Designing a minibinder against a Bacteroidales DUF3876 domain-containing protein

The target is a DUF3876 domain-containing protein from Bacteroidales, possibly a single domain of it: MYRKEYIPAQAVDSNFRMADLQGRWKNSFGSPEVEVVRSGHGYRITYSYKTGVSITTRLFRYGGTVFFNLYGWIAIYYDPLRDVLTLSTEGDYYRVED

The starting binder is: QTEEEEEEEEDERLQRKYMAKQGRIYRRLPRVLQHPTSGSVAEAKRILAELRRLRAEIRRGMANSNPRVRASAIQGANNLIDAAEQYLRIAQ

In silico complex, binder last:
Amino acid sequence: MYRKEYIPAQAVDSNFRMADLQGRWKNSFGSPEVEVVRSGHGYRITYSYKTGVSITTRLFRYGGTVFFNLYGWIAIYYDPLRDVLTLSTEGDYYRVED
Amino acid sequence: QTEEEEEEEEDERLQRKYMAKQGRIYRRLPRVLQHPTSGSVAEAKRILAELRRLRAEIRRGMANSNPRVRASAIQGANNLIDAAEQYLRIAQ
């Protein structure tokens, strides 16, 4: 598990469903946009770079924490009160509603 | 200490080794993909070659490892190889 970068200041709340993560998410500091979608019986996350390149991989859940393997394991935290998604390597993401 | 425990310890050692090698690469490619410059095609080609060598090294080094642990280690390299190949198709 890769955990060196960003951990939310508040306690991680595991009282959310994987479905709550679905949607498009934007980071304030120029990190690639991410999208979470349901795919079959699971969930996938897609990184989209400004060049048009995208990378998609599966999400996994262990003990209330969500992970994915992009270039090593990356943890995802979610705060349902603020609707903020935190990626351990990129920081906070905010939902794009359009 | 059981034989199963020794195999798990070896798998963990190999994972740490390959995570470290991937770590030396992983910030270079995302920067190219997010903020390309005139040298980005050449840099992406170099990174792709490094990733392909690493993937081959993982395949050989983890040949006797737990199949799921091995597949996980290879998937990290595969994700970045795919991204580099996509970029080169777009940029060339």

None of these binders has been made or tested, so every structure and binding effect described here is a prediction.

Does L33W improve binding compared with the starting design? No, predicted binding declines sharply. Binder L33, in helix 1, rests against target Y49 and V53 while its backbone hydrogen-bonds to target T51. With tryptophan, the binder cannot be placed reliably on the target, perhaps because the large ring does not fit where leucine does. The starting design remains the incumbent, the best design so far, on which each new change is made.

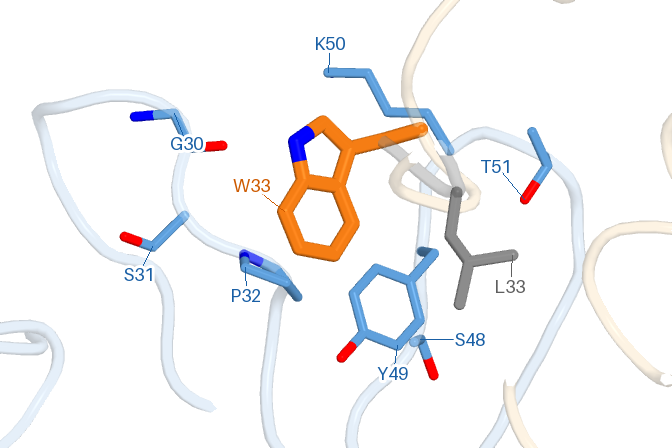
L33W is overlaid on the earlier pose near target Y49, K50 and T51, with the old side chain gray, the new one orange and target residues blue. Only one of the repeated predictions is pictured each time, with dashes for its possible hydrogen bonds; some don't hold up in repeat predictions, and the text doesn't count them.

What consequence does L33K have for binding? Binding is predicted to become far weaker. No dependable bound arrangement emerges. Lysine brings a charge to the spot where leucine meets target Y49 and V53, and burying it against those largely nonpolar side chains would probably be costly.

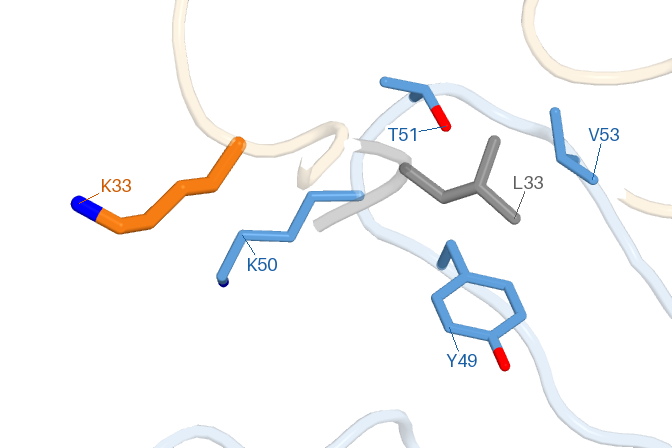
L33K is overlaid on the earlier pose beside target Y49, K50, T51 and V53.

Which binds more tightly, the K21I design or the incumbent? The incumbent, by a wide predicted margin. Binder K21, in helix 1, has no consistent contact with the target, yet isoleucine there leaves the binding mode uncertain. The contacts do not explain this, though an effect on the binder's own fold is possible.

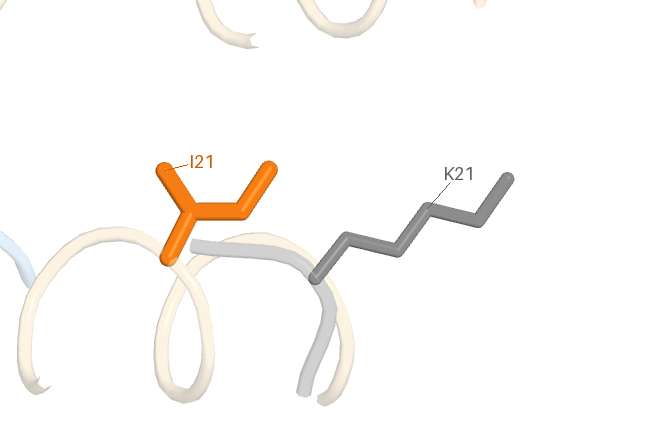
K21I is overlaid on the earlier pose, with no target residue near enough to show.

What does L33Y do to binding? It severely impairs predicted binding. The binder finds no convincing position on the target. Tyrosine retains much of leucine's hydrophobic character, so the trouble may be shape: a long, rigid ring in the space beside target Y49 and V53.

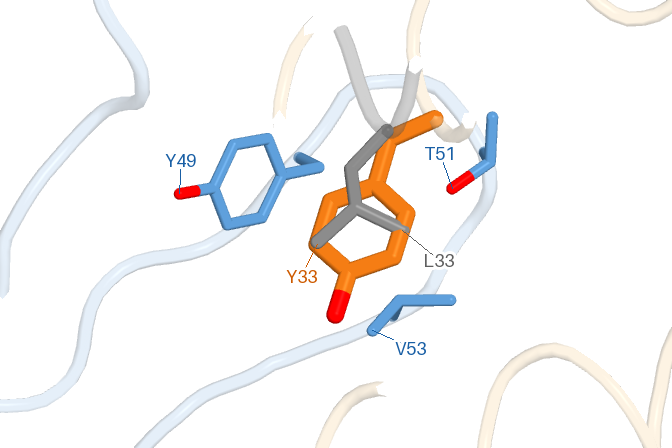
L33Y is shown with target Y49, T51 and V53.

Before L33H goes on an order sheet, does it hurt binding? Yes, binding is expected to suffer badly, and the bound structure is again uncertain. Histidine is smaller than tyrosine or tryptophan, but flat and polar. Together, the replacements suggest that the patch at target Y49 and V53 prefers a compact aliphatic partner.

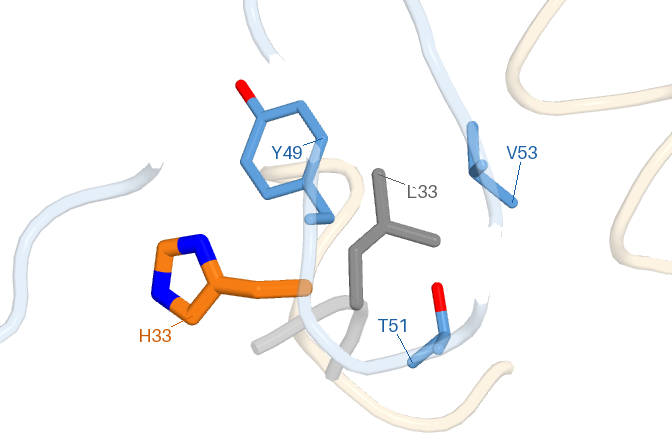
L33H appears beside target Y49, T51 and V53.

Is binding preserved in the Q86F design? No, it is predicted to be greatly reduced. Binder Q86, in helix 3, lies against target V53 and hydrogen-bonds to the backbone of target S54, in a strand. A phenylalanine side chain cannot make that bond, which may be why this design has no well-defined placement.

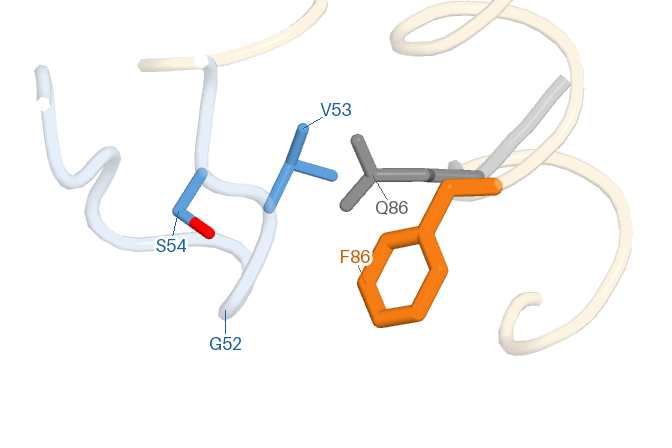
Q86F is shown with target G52, V53 and S54.

Does Q34I improve on the incumbent's binding? No, computed binding falls steeply. Binder Q34, in helix 1, hydrogen-bonds to the backbone of target G30 and K50 and nestles against target P32, Y49 and K50. Isoleucine keeps only the Y49 contact. Target T51 also loses its backbone-to-backbone bond with binder L33 and its packing with binder Y87, suggesting that the glutamine amide holds this whole region in place.

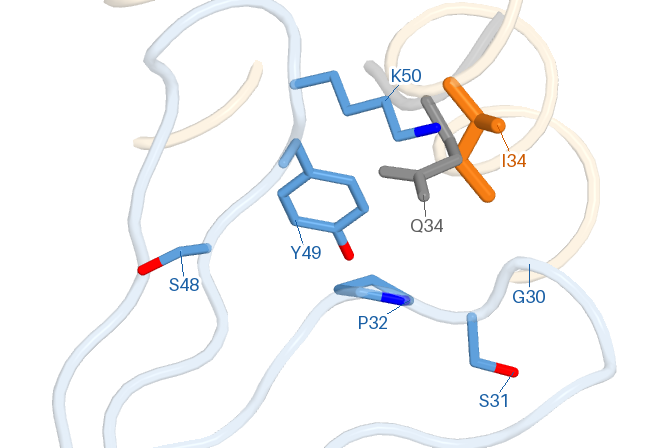
Q34I appears among target G30, P32, Y49 and K50.

How does L80F affect binding? Modelled binding becomes much weaker. Binder L80, in helix 3, contacts target Y71. Phenylalanine meets target I55 and L70 instead, the binder shifts, and binder Q34 loses its packing against target P32. The larger ring seems to find new partners only by displacing the binder.

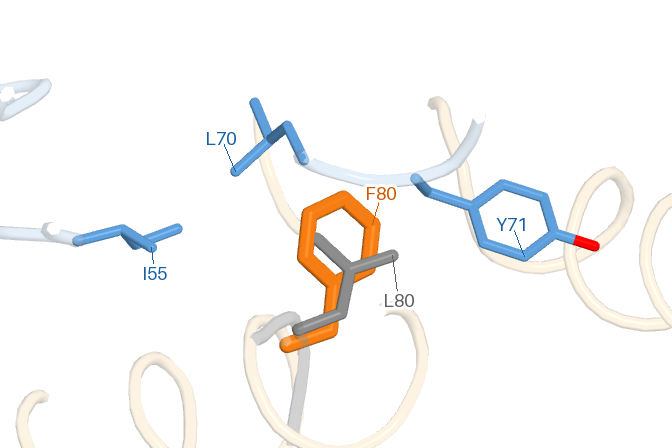
L80F is shown with target I55, L70 and Y71.

Between the Y26M design and the incumbent, which holds the target more tightly? The incumbent is predicted to. Binder Y26, in helix 1, leans on target Y71, and methionine does too, so the contacts alone do not explain the drop. A flexible chain may simply match that aromatic ring less well than another ring does.

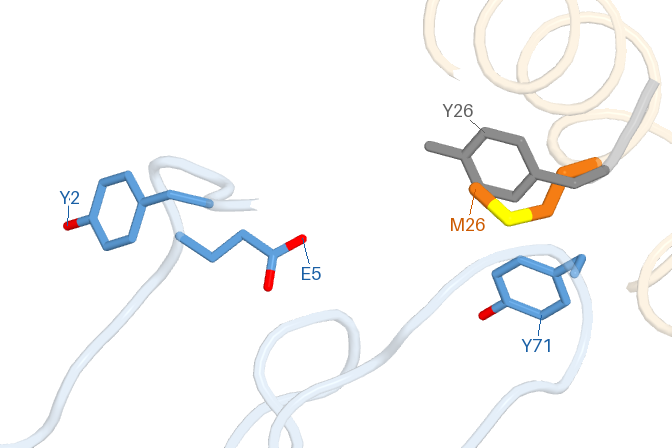
Y26M appears near target Y2, E5 and Y71.

What effect does Q34R have on binding? It is predicted to impair binding greatly. Arginine still touches target P32 and Y49, and adds a hydrogen bond to target Y47 and a salt bridge to target E90. However, it gives up glutamine's bonds to the target backbone and approaches the positive charge of target R3, while binder L33 loses its hydrogen bonds to target T51. These costs apparently outweigh the gains.

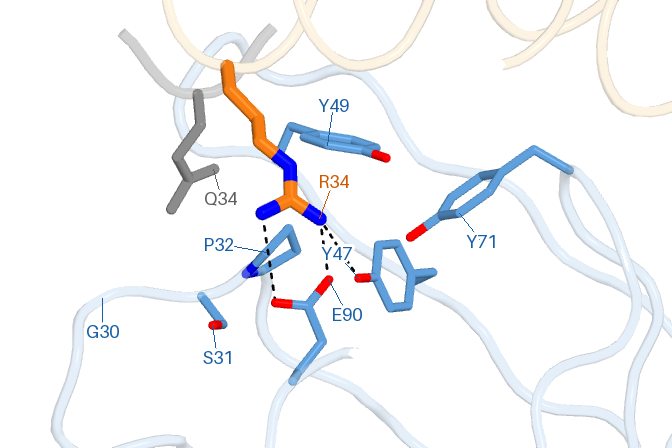
Q34R is shown with target P32, Y47, Y49 and E90.

Would ordering the design with Q86L mean sacrificing binding? Yes, predicted binding suffers heavily, and no reliable complex emerges. Leucine is near glutamine in size and could in principle pack against target V53, but like phenylalanine it lacks a group to bond with the backbone of target S54. That points to the missing amide more than to bulk.

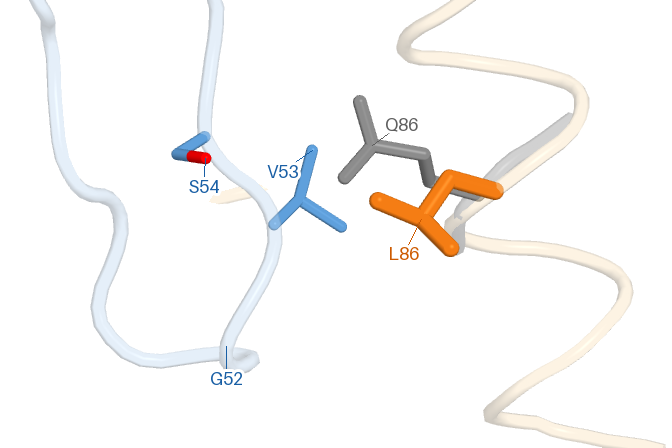
Q86L appears beside target G52, V53 and S54.

Does binding hold up with G76A? No, it is computed to be far lower. Binder G76, in helix 3, just grazes target N69, L70 and Y71. Alanine grazes only N69 and L70, while binder N79 loses its bond to the target L70 backbone and binder Q34 its packing on target P32. The helix probably passes so close to this target loop that even a methyl group pushes it away.

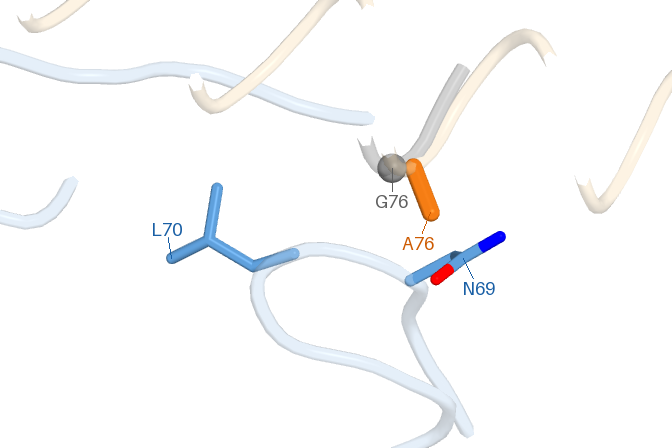
G76A is shown with target N69 and L70.

Compared with the incumbent, does the H35N design bind better? Yes, predicted binding improves. Binder H35, in the loop after helix 1, has no lasting target contact. Asparagine only brushes target K50, and binder Q34 loses its packing on target P32, so the contacts do not account for the gain. Asparagine may better suit the loop's shape. H35N is carried forward in the new incumbent.

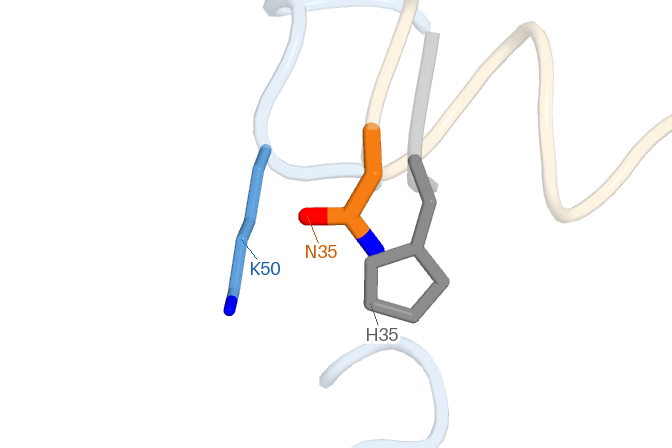
H35N appears next to target K50.

What follows for binding from M19F? Binding is predicted to become stronger. Binder M19, in helix 1, touches target G72, and its backbone hydrogen-bonds to target Y2. Phenylalanine lacks that bond but spreads across target Y71, G72 and W73. A hydrogen bond from binder S72 to target N69 also disappears, yet the broader packing among aromatic residues seems to more than compensate. M19F joins H35N in the incumbent.

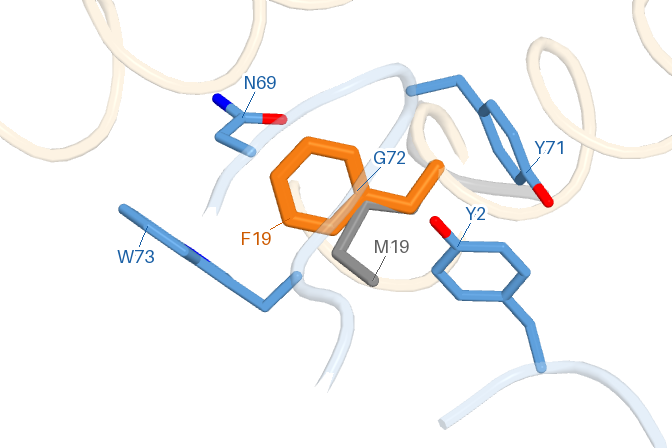
M19F is shown with target Y2, Y71, G72 and W73.

Which is the tighter binder, the Q34K design or the incumbent? The predictions strongly favor the incumbent. Lysine contacts target P32 and Y49 and forms a salt bridge with target E90, but loses glutamine's bonds to the backbone of target G30 and K50. The hydrogen bonds from binder L33 to target T51 and from binder Y26 to target Y49 go too. As with arginine, a charge pair seems a poor trade for the backbone network.

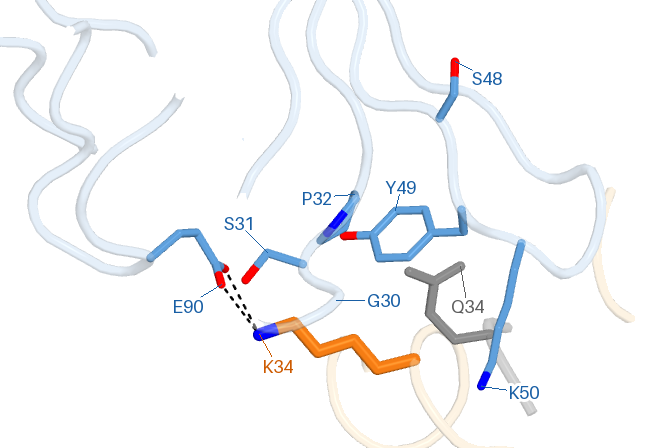
Q34K appears among target G30, P32, Y49, K50 and E90.

What does N79Q do to the binder's grip? It greatly weakens modelled binding. Binder N79, in helix 3, sits against target I55 and hydrogen-bonds to the backbone of target N69 and L70. Glutamine exchanges all this for contact with target Y71, and the binder S72 backbone loses its bond to target N69. New packing of binder R27 on target M1 and binder Q34 on target P32 does not make up the difference. The extra methylene probably carries the amide past its partners.

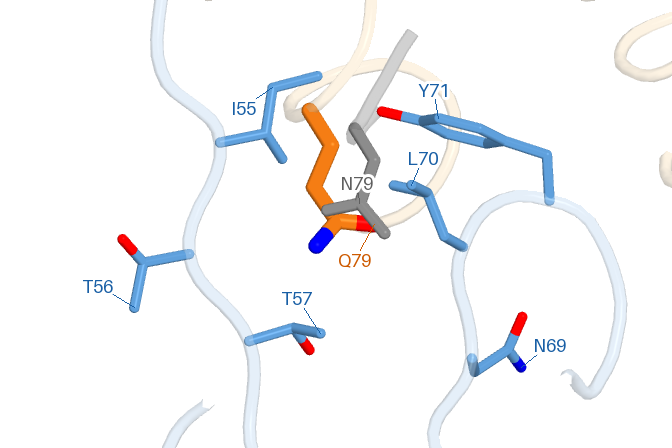
N79Q is shown with target I55, N69, L70 and Y71.

If G23R were added to an order, would it hurt binding? No, it is predicted to be essentially neutral. Binder G23, in helix 1, skims target Y71, and arginine makes fuller contact with it. The cost of restraining a long, flexible side chain may cancel that benefit. The incumbent keeps G23.

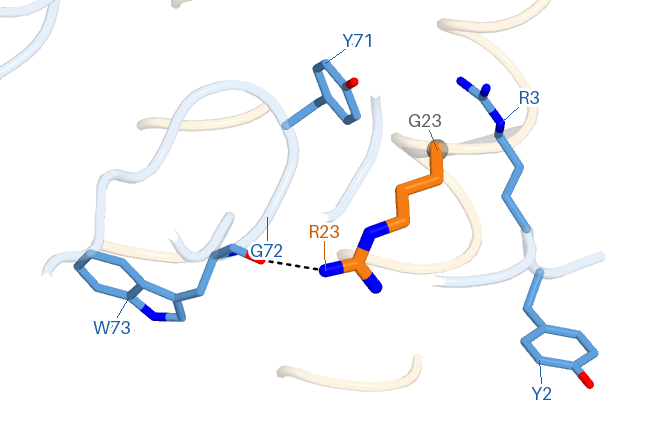
G23R appears near target Y2, R3, Y71 and W73.

Is binding maintained in the P30L design? It is predicted to be both maintained and improved. Binder P30, in helix 1, makes no sustained target contact, whereas leucine reaches target P32 and Y49, and binder Y26 gains packing against target Y49 as well. Leucine likely fills unused space beside these rings, and replacing proline may also steady the helix. P30L is kept.

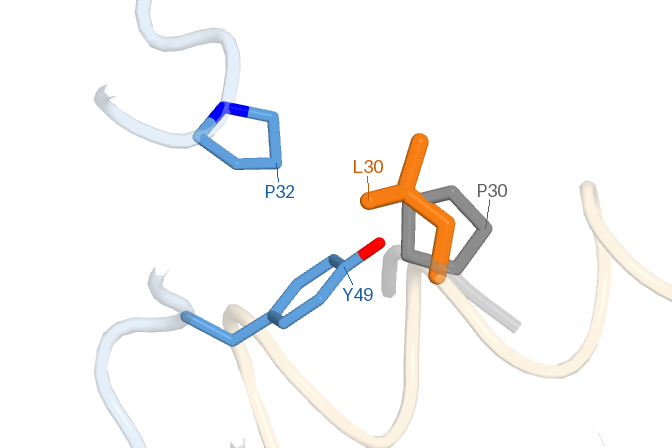
P30L is shown with target P32 and Y49.

The best design overall is M19F/P30L/H35N, which has a confidently modelled interface and is predicted to bind far better than the start: QTEEEEEEEEDERLQRKYFAKQGRIYRRLLRVLQNPTSGSVAEAKRILAELRRLRAEIRRGMANSNPRVRASAIQGANNLIDAAEQYLRIAQ

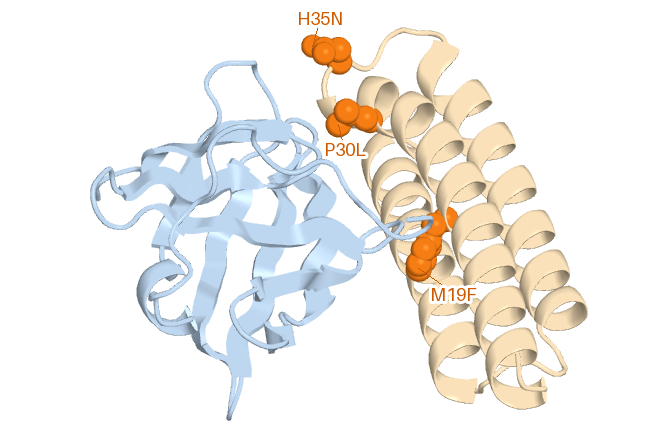
The whole final complex shows the target in pale blue, the binder in pale orange and the M19F/P30L/H35N side chains as orange spheres.

For this target, the predictions favor a binder that combines fitted hydrophobic packing with hydrogen bonds to the target backbone. On binder helix 1, that means aromatic F19 against target Y71, G72 and W73, aromatic Y26 against target Y49, L70 and Y71, and leucines at 30 and 33 beside target Y49. On binder helix 3, L80 meets target Y71, A83 meets target I55, and G76 appears to allow a close approach. Binder P36 and Y87 rest on target T51.

The favored polar side chains are neutral amides of suitable reach: binder Q34 for the backbone of target G30 and K50, binder N79 for that of target N69 and L70, and binder Q86 for that of target S54. The binder's own backbone contributes at L33 and S72. Asparagine is preferred to histidine at binder position 35, for unclear reasons.

The predictions argue against trading the bonding amides for hydrophobic groups or salt bridges, lengthening binder N79, putting rings or charge at L33, enlarging G76 or L80, and assuming that a residue without target contacts, such as K21, is free to change. They favor adding packing where the target's aromatic surface is underused, while keeping the hydrogen bonds around binder L33, Q34, N79 and Q86 intact.